# Reshaping a minibinder against a Bacillota phosphatase domain protein

We began with a 67-residue minibinder that laid its second helix across the target, with its first helix helping from the side. The target was a tyrosine-specific protein phosphatase domain-containing protein from Bacillota.

Target sequence: MGSLLKSTLNTRALPVGGMRYIRSDAPLSLTEKEIQWLLDNDISTLVDLRSAEELKRTPCPLQNMAGFTYYHLPVAGGGNTPKSREHLHMVYRGMIDEQMNIILETILNTTSNVMYFCTAGKDRTGVVSALLLKRLGVSENIIVEDYMKSKENLLDMLTSYVKDHPEVDINIIIPQEENIRKVLSYT

Starting design: YEEERRRLEKVADMIVAEDDSFLATLLYHRLEKKAEHFYRQLPEEEARRLREAVEEMKRRIAEAKRR

Predicted starting complex, target first:
Amino acid sequence: MGSLLKSTLNTRALPVGGMRYIRSDAPLSLTEKEIQWLLDNDISTLVDLRSAEELKRTPCPLQNMAGFTYYHLPVAGGGNTPKSREHLHMVYRGMIDEQMNIILETILNTTSNVMYFCTAGKDRTGVVSALLLKRLGVSENIIVEDYMKSKENLLDMLTSYVKDHPEVDINIIIPQEENIRKVLSYT
Amino acid sequence: YEEERRRLEKVADMIVAEDDSFLATLLYHRLEKKAEHFYRQLPEEEARRLREAVEEMKRRIAEAKRR
Repeated sequence: MGSLLKSTLNTRALPVGGMRYIRSDAPLSLTEKEIQWLLDNDISTLVDLRSAEELKRTPCPLQNMAGFTYYHLPVAGGGNTPKSREHLHMVYRGMIDEQMNIILETILNTTSNVMYFCTAGKDRTGVVSALLLKRLGVSENIIVEDYMKSKENLLDMLTSYVKDHPEVDINIIIPQEENIRKVLSYT
Repeated sequence: YEEERRRLEKVADMIVAEDDSFLATLLYHRLEKKAEHFYRQLPEEEARRLREAVEEMKRRIAEAKRR
């Protein structure tokens, strides 16, 4: 299992709608061929879920590129590494607010296929994906299966990160089924 | 060869400039993934040369992050 793009780690279509809903890690270094591939597949609406601080620090090069419509719709809770599973679950619960409703409505109402992303495409993107799939009538087991694909895609990167940050517990930041099942229980 | 090396150098430069360690780690793994793709596409001698260039990129990244 891998990424639809060579220049990202975690890009995939949701298990509904074909290419309509593309979740991703941040597309910061796409080649011209990859940019054209997005446009050729009508993936021309971008939703950046990162915080204003993240966007300012690391702008997405597609933000002003011809052919794309770009929305910056930040999800709450970005930027902090959780210290426990309970903290992670509280962060995820905090994402379920009125801004989340705006994000979901925007994605559901685009006229083109949409790619939405945060930094790694794991947490903020994962919660958006789960809630979107639930609104589209997808079963909880399929939603959980989609969320868990990020574990496979990101395991090597997360393992390396923890080596350099031994205070961070890999068992907290690695995707786990219960993280997203809890999100679905709140709705 | 030269195009592939240039594309990888661009990613390495992004990593050197990035202060956020989580994002830098993510970009590093993107660099490695893209490099592996190129190694498989290039003739054996060019792939070997590219591996050497990538090791130099990694040393430059490590030096920049040691501060």

Every structure and binding outcome here was a computational prediction, and none was measured.

At one end of the binder's second helix, F22, T25 and L26 covered a largely nonpolar target patch around A120, M157, L158 and Y161. Farther along, the chemistry turned polar: binder R30 formed a salt bridge with target D25, while binder K33 and K34 hydrogen-bonded to the target's N-terminal loop. Off to the side, binder M14 rested against target L28, and binder E18 paired with target R57.

## Step 1: F22V and K33M

Together, F22V and K33M were expected to weaken the complex, so the starting design remained the running best. Binder F22 had filled the nonpolar patch, and binder K33 had hydrogen-bonded to the backbone of target L5 and T8. The variant could not be placed reliably. Valine offers less surface than phenylalanine, and methionine lacks lysine's hydrogen-bond donor, so either mutation could have hurt.

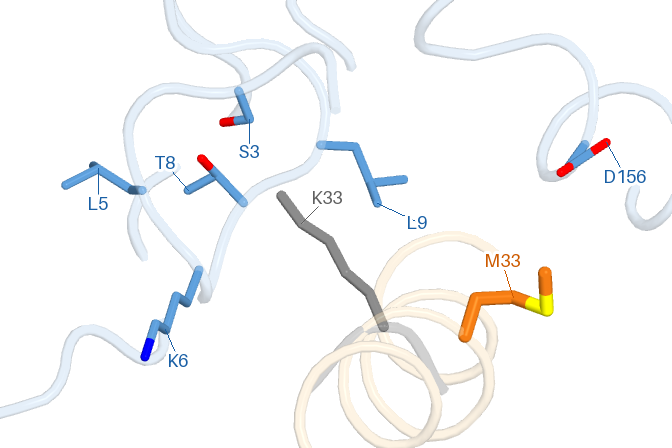
K33M, with the old side chain in gray, the new one in orange, and target residues including L5, K6 and T8 in blue. In every panel, a dashed line is a polar contact in that particular model; the discussion ignores those that don't recur across predictions.

## Step 2: K34Q

K34Q was predicted to make the binder more potent at binding than the running best. Lysine had both touched and hydrogen-bonded to target S7, and glutamine kept only the touch. Elsewhere, binder L26 reached target T119, and binder E18 lost its hydrogen bond to target T58. These contacts did not readily explain the gain, though removing a positive charge near target K6 may have helped. K34Q was carried forward.

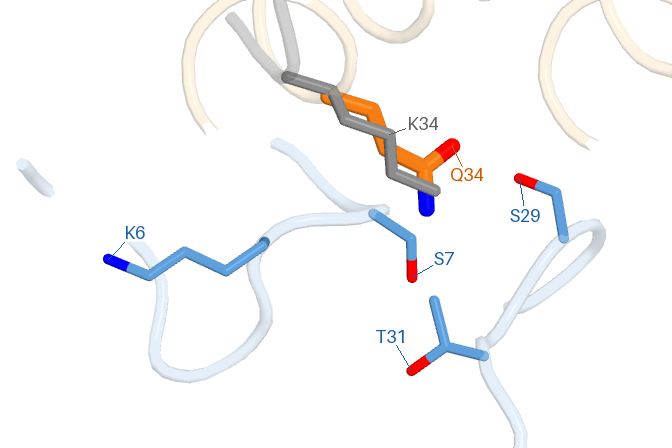
K34Q beside target K6, S7, S29 and T31.

## Step 3: M14F

In this binder, M14F was predicted to reduce binding. The methionine, on the first helix, had leaned against target L28, whereas the phenylalanine found no lasting partner. Binder H29 also lost target L9, although binder R30 gained a hydrogen bond to the backbone of target S7. Perhaps a rigid ring could not settle where the flexible chain had fitted in this design. The mutation was dropped.

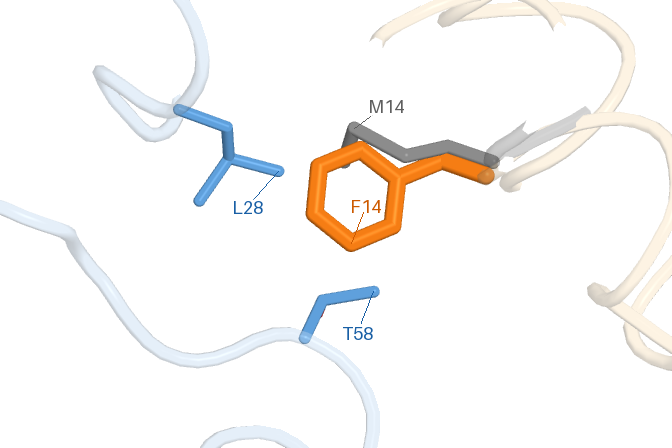
M14F near target L28 and T58.

## Step 4: K33H

Predicted affinity for the K33H variant stayed about the same. Histidine gave up lysine's hydrogen bonds to the backbone of target L5 and T8, stayed against target K6 and reached target L9. Again, binder H29 lost target L9 and binder R30 gained the target's S7 backbone. The gains and losses apparently balanced, and the running best kept K33.

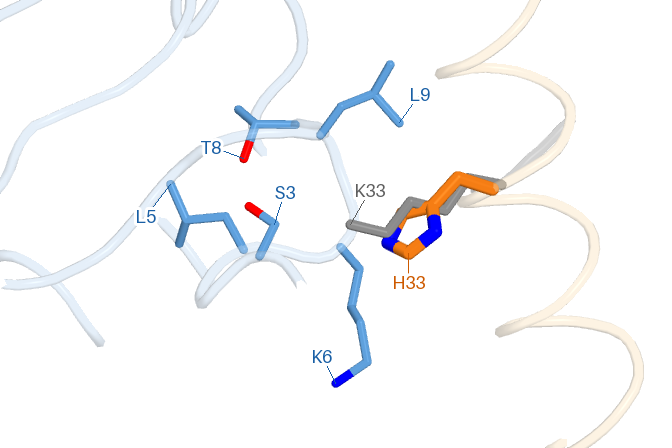
K33H among target L5, K6, T8 and L9.

## Step 5: R7V and H29F

As a result of R7V and H29F, computed affinity increased greatly, and both were carried forward. On the binder's first helix, R7 had touched target T31 and hydrogen-bonded to the backbone of target L30; the compact valine sat against target S29 instead. At binder position 29, phenylalanine lay across target D156, M157 and S160, giving up histidine's hydrogen bond to S160 and its contact with target L9.

Binder E3, R30 and Q34 also gained hydrogen bonds to the target backbone, at E32, S7 and S29 respectively, while binder T25 left target S160. The binder may have settled more snugly against the target's loops, but this step alone could not tell us which mutation mattered.

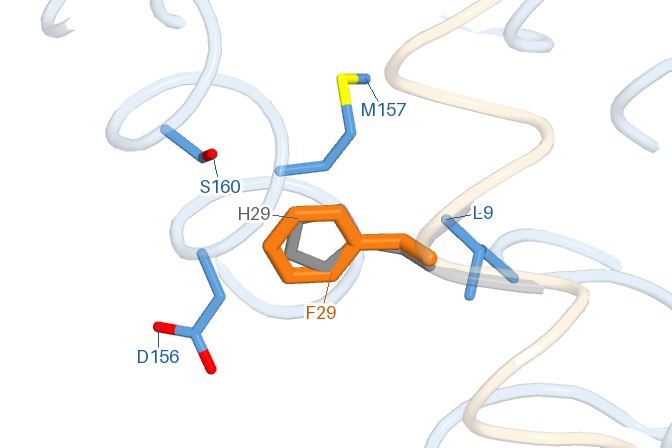
H29F with target L9, D156, M157 and S160.

## Step 6: L26K

L26K was expected to weaken the complex severely, and it was discarded. Binder L26 had nestled among target L9, T119, A120 and M157, and with lysine there, no dependable binding arrangement emerged. Burying a charge means stripping away its water, and these mostly nonpolar neighbours probably offered little in return.

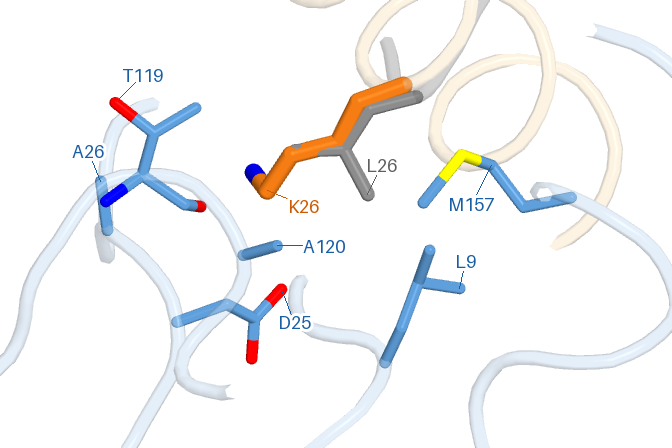
L26K amid target L9, T119, A120 and M157.

## Step 7: F29H

F29H left the binder, as modelled, about as potent at binding as the running best, which kept F29. The restored histidine covered the same target residues, D156, M157 and S160, and recovered its hydrogen bond to S160. Either ring seemed to suit this surface. Because undoing H29F cost essentially nothing, we could infer that R7V had supplied most of the gain in step 5.

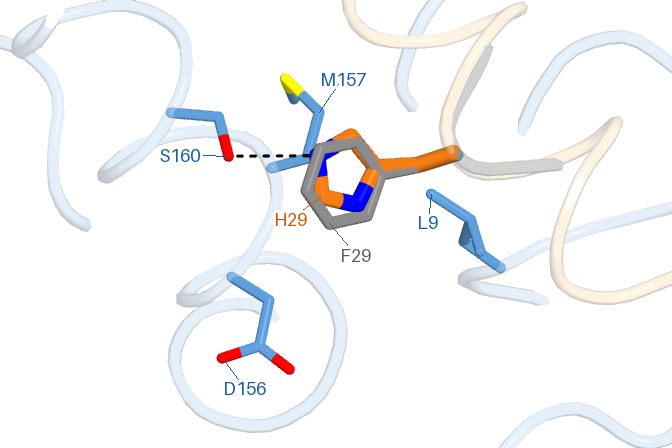
F29H against target D156, M157 and S160.

## Step 8: M14T

In this binder, M14T did not appreciably alter predicted binding. Methionine's contact with target L28 disappeared, and the shorter threonine only grazed target T58. That suggested the L28 contact was worth little at this stage. The running best retained M14.

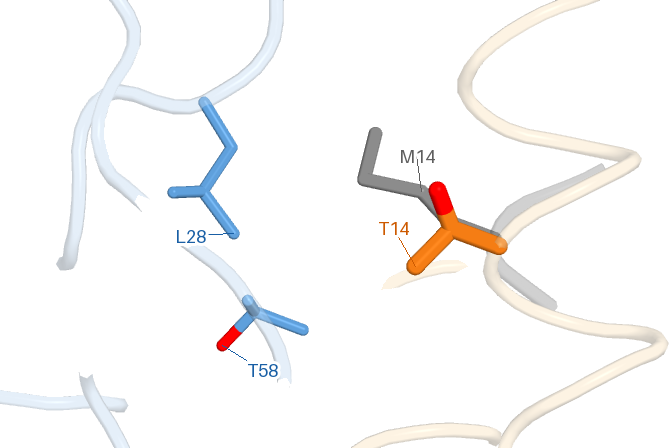
M14T alongside target L28 and T58.

## Step 9: R30Q and K33H

Predicted affinity for the variant with R30Q and K33H went up, and both mutations were kept. Binder Q30 replaced arginine's salt bridge to target D25 with a hydrogen bond. It held on to target L9 and the A26 backbone but released target S7 and T8. Binder H33 hydrogen-bonded to the target backbone at K6 and T8, where lysine had used L5 and T8, and its ring lay against target K6 and L9.

Nearby, binder Q34 formed a backbone-to-backbone hydrogen bond with target K6, and binder F29 reached target L9. Binder L26 slipped away from target L9 and M157, and binder M14 from target L28. Since K33H alone had been neutral in an earlier design, the gain may have needed R30Q or the pairing. Shorter, less charged side chains plausibly let the helix approach the loop more closely.

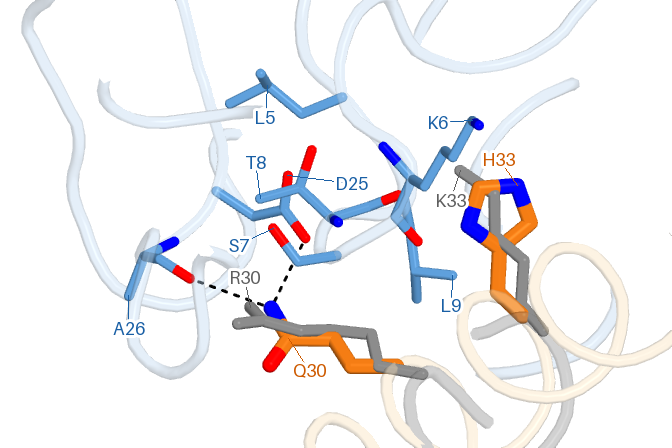
R30Q and K33H with target K6, T8, L9, D25 and A26.

## Step 10: K10V

After K10V, computed affinity held about level. Neither lysine nor valine made lasting contact with the target from this first-helix position. Binder M14 picked up target L28 and T58, and binder L26 regained target M157, but those additions brought no evident benefit. K10V was not retained.

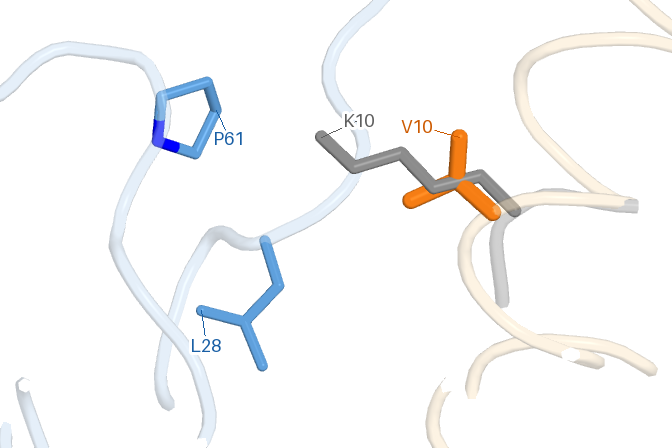
K10V in the vicinity of target L28 and P61.

## Step 11: M14F

M14F was predicted to render the binder more potent at binding than the running best, and it was carried forward. By now the methionine only brushed target L28, while the phenylalanine settled against target T58 and P59. Proline's ring often makes a good partner for an aromatic face.

Recall that this same mutation had hurt in step 3, where the ring found nothing to rest on. The intervening mutations had probably shifted the first helix enough to bring this loop within reach.

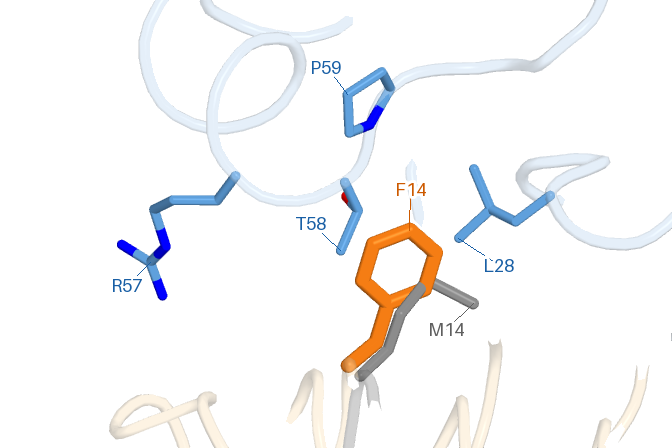
M14F with target L28, R57, T58 and P59.

## Step 12: Q41E

Q41E was expected to leave the strength of the complex essentially unchanged. Binder Q41 had no regular partner on the target, whereas glutamate touched target K6 and formed a salt bridge with it. Ion pairs at the edge of an interface compete with water, which may explain why this one added so little. Q41 stayed.

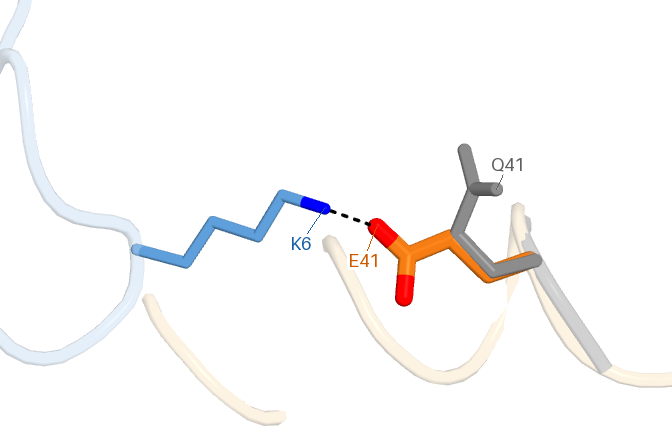
Q41E next to target K6.

## Step 13: E3R and F38L

In this binder, E3R and F38L sharply reduced predicted binding, and neither was kept. Binder E3 had sat close to the like charge of target E32, and arginine turned that repulsion into a salt bridge. But the glutamate had also rested against target T31 and E32 and hydrogen-bonded to the E32 backbone, and those contacts vanished. Meanwhile, leucine lost the contact that binder F38 had made with target T31. Losing this foothold probably outweighed the better charge match, though the two mutations were not separated.

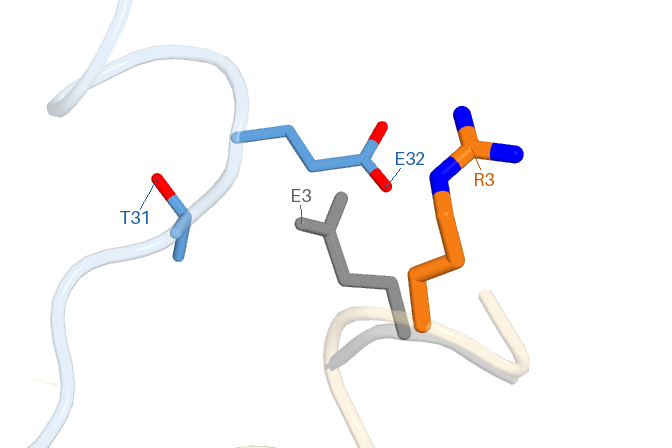
E3R beside target T31 and E32.

## Step 14: V11I and F22D

Predicted affinity for the variant with V11I and F22D went down steeply, and the pair was dropped. Binder V11 had only skimmed target S29, while binder F22 had been surrounded by target A120, M157, L158 and Y161. The variant gave no trustworthy structure of the complex. A small, charged aspartate in that nonpolar patch was the likelier cause, but V11I could not be ruled out.

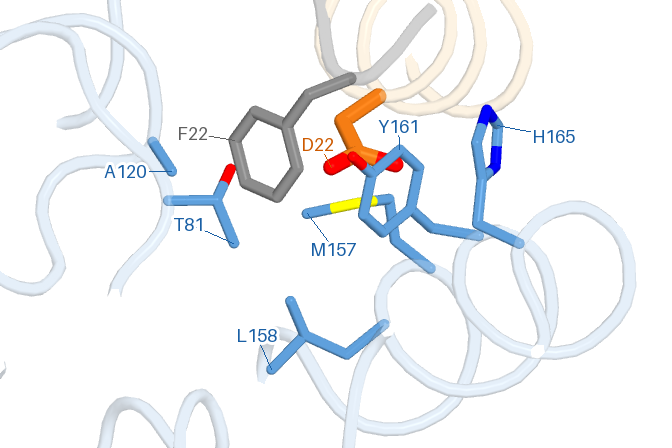
F22D, with the variant laid onto the earlier design's pose, among target A120, M157, L158 and Y161.

## Step 15: F14H and F22Q

As a result of F14H and F22Q, modelled affinity decreased greatly. Binder H14 lost the phenylalanine's seat on target T58 and P59, making only glancing contact with T58. Binder Q22 kept target Y161 but lost target A120, M157 and L158, and binder E3 came away from target T31 and E32. Both mutations put polar groups where nonpolar rings had fitted, so both may have contributed. The running best kept its phenylalanines.

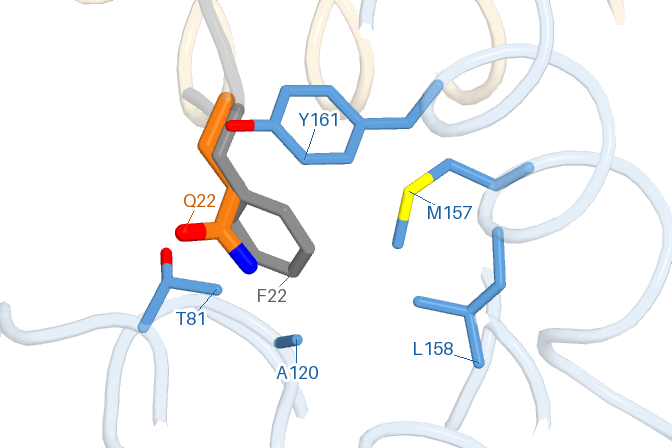
F22Q facing target A120, M157, L158 and Y161.

## Step 16: D13E

D13E was expected to leave the complex about as strong as before. Neither side chain engaged the target in any sustained way, and the charge was the same, so there was presumably little to change. The binder kept D13.

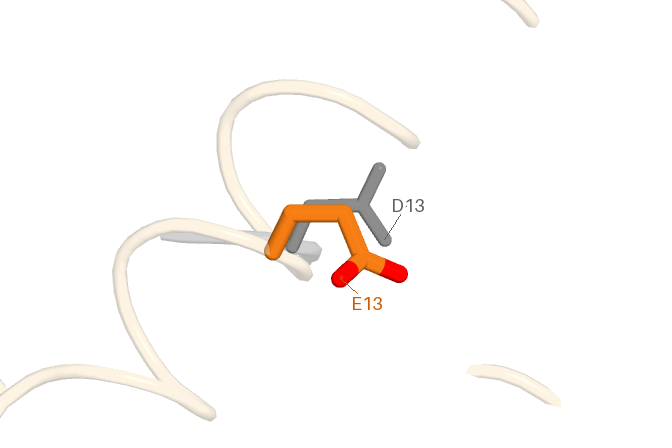
D13E, with no target residue close enough to be drawn.

## Step 17: F14Y

F14Y left the binder, by prediction, about as potent at binding as the running best. Tyrosine lay against target T58 and P59 just as phenylalanine had, suggesting that the ring did the work and the hydroxyl added little. F14 remained.

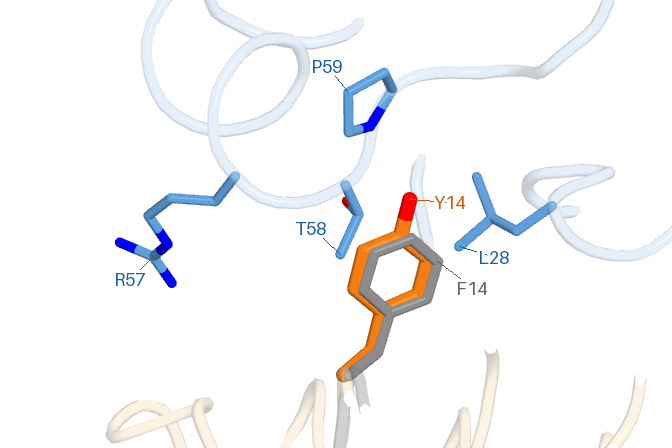
F14Y near target L28, R57, T58 and P59.

## The final design: R7V, M14F, H29F, R30Q, K33H and K34Q

The overall best was the design from step 11. It was predicted to bind far better than the starting design, and its interface was modelled with confidence.

Final sequence: YEEERRVLEKVADFIVAEDDSFLATLLYFQLEHQAEHFYRQLPEEEARRLREAVEEMKRRIAEAKRR

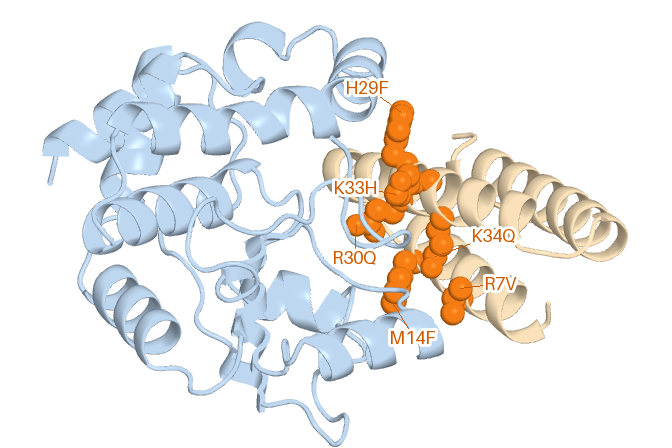
The whole final complex, with the target in pale blue, the binder in pale orange, and side chains that differ from the start as orange spheres.

So what did this target want? At the centre, the predictions favored large nonpolar side chains: binder F22 against target A120, M157, L158 and Y161, and binder L26 against target T119 and A120. Beside them, at binder position 29, either phenylalanine or histidine served.

Along the target's N-terminal loop and D25, the predictions favored largely neutral hydrogen-bonding residues, the binder's Q30, H33 and Q34, over the original arginine and lysines. On the binder's first helix, they favored a compact valine at position 7 and, once the other mutations were in place, phenylalanine or tyrosine at position 14 against target T58 and P59. The mutations tried at binder positions 10, 13 and 41 made little difference.

The predictions argued against lysine at binder position 26, and against replacing binder E3 and F38 together, even for a new salt bridge. They also disfavored every variant with a smaller or polar residue in place of binder F22, although each of those carried a second mutation.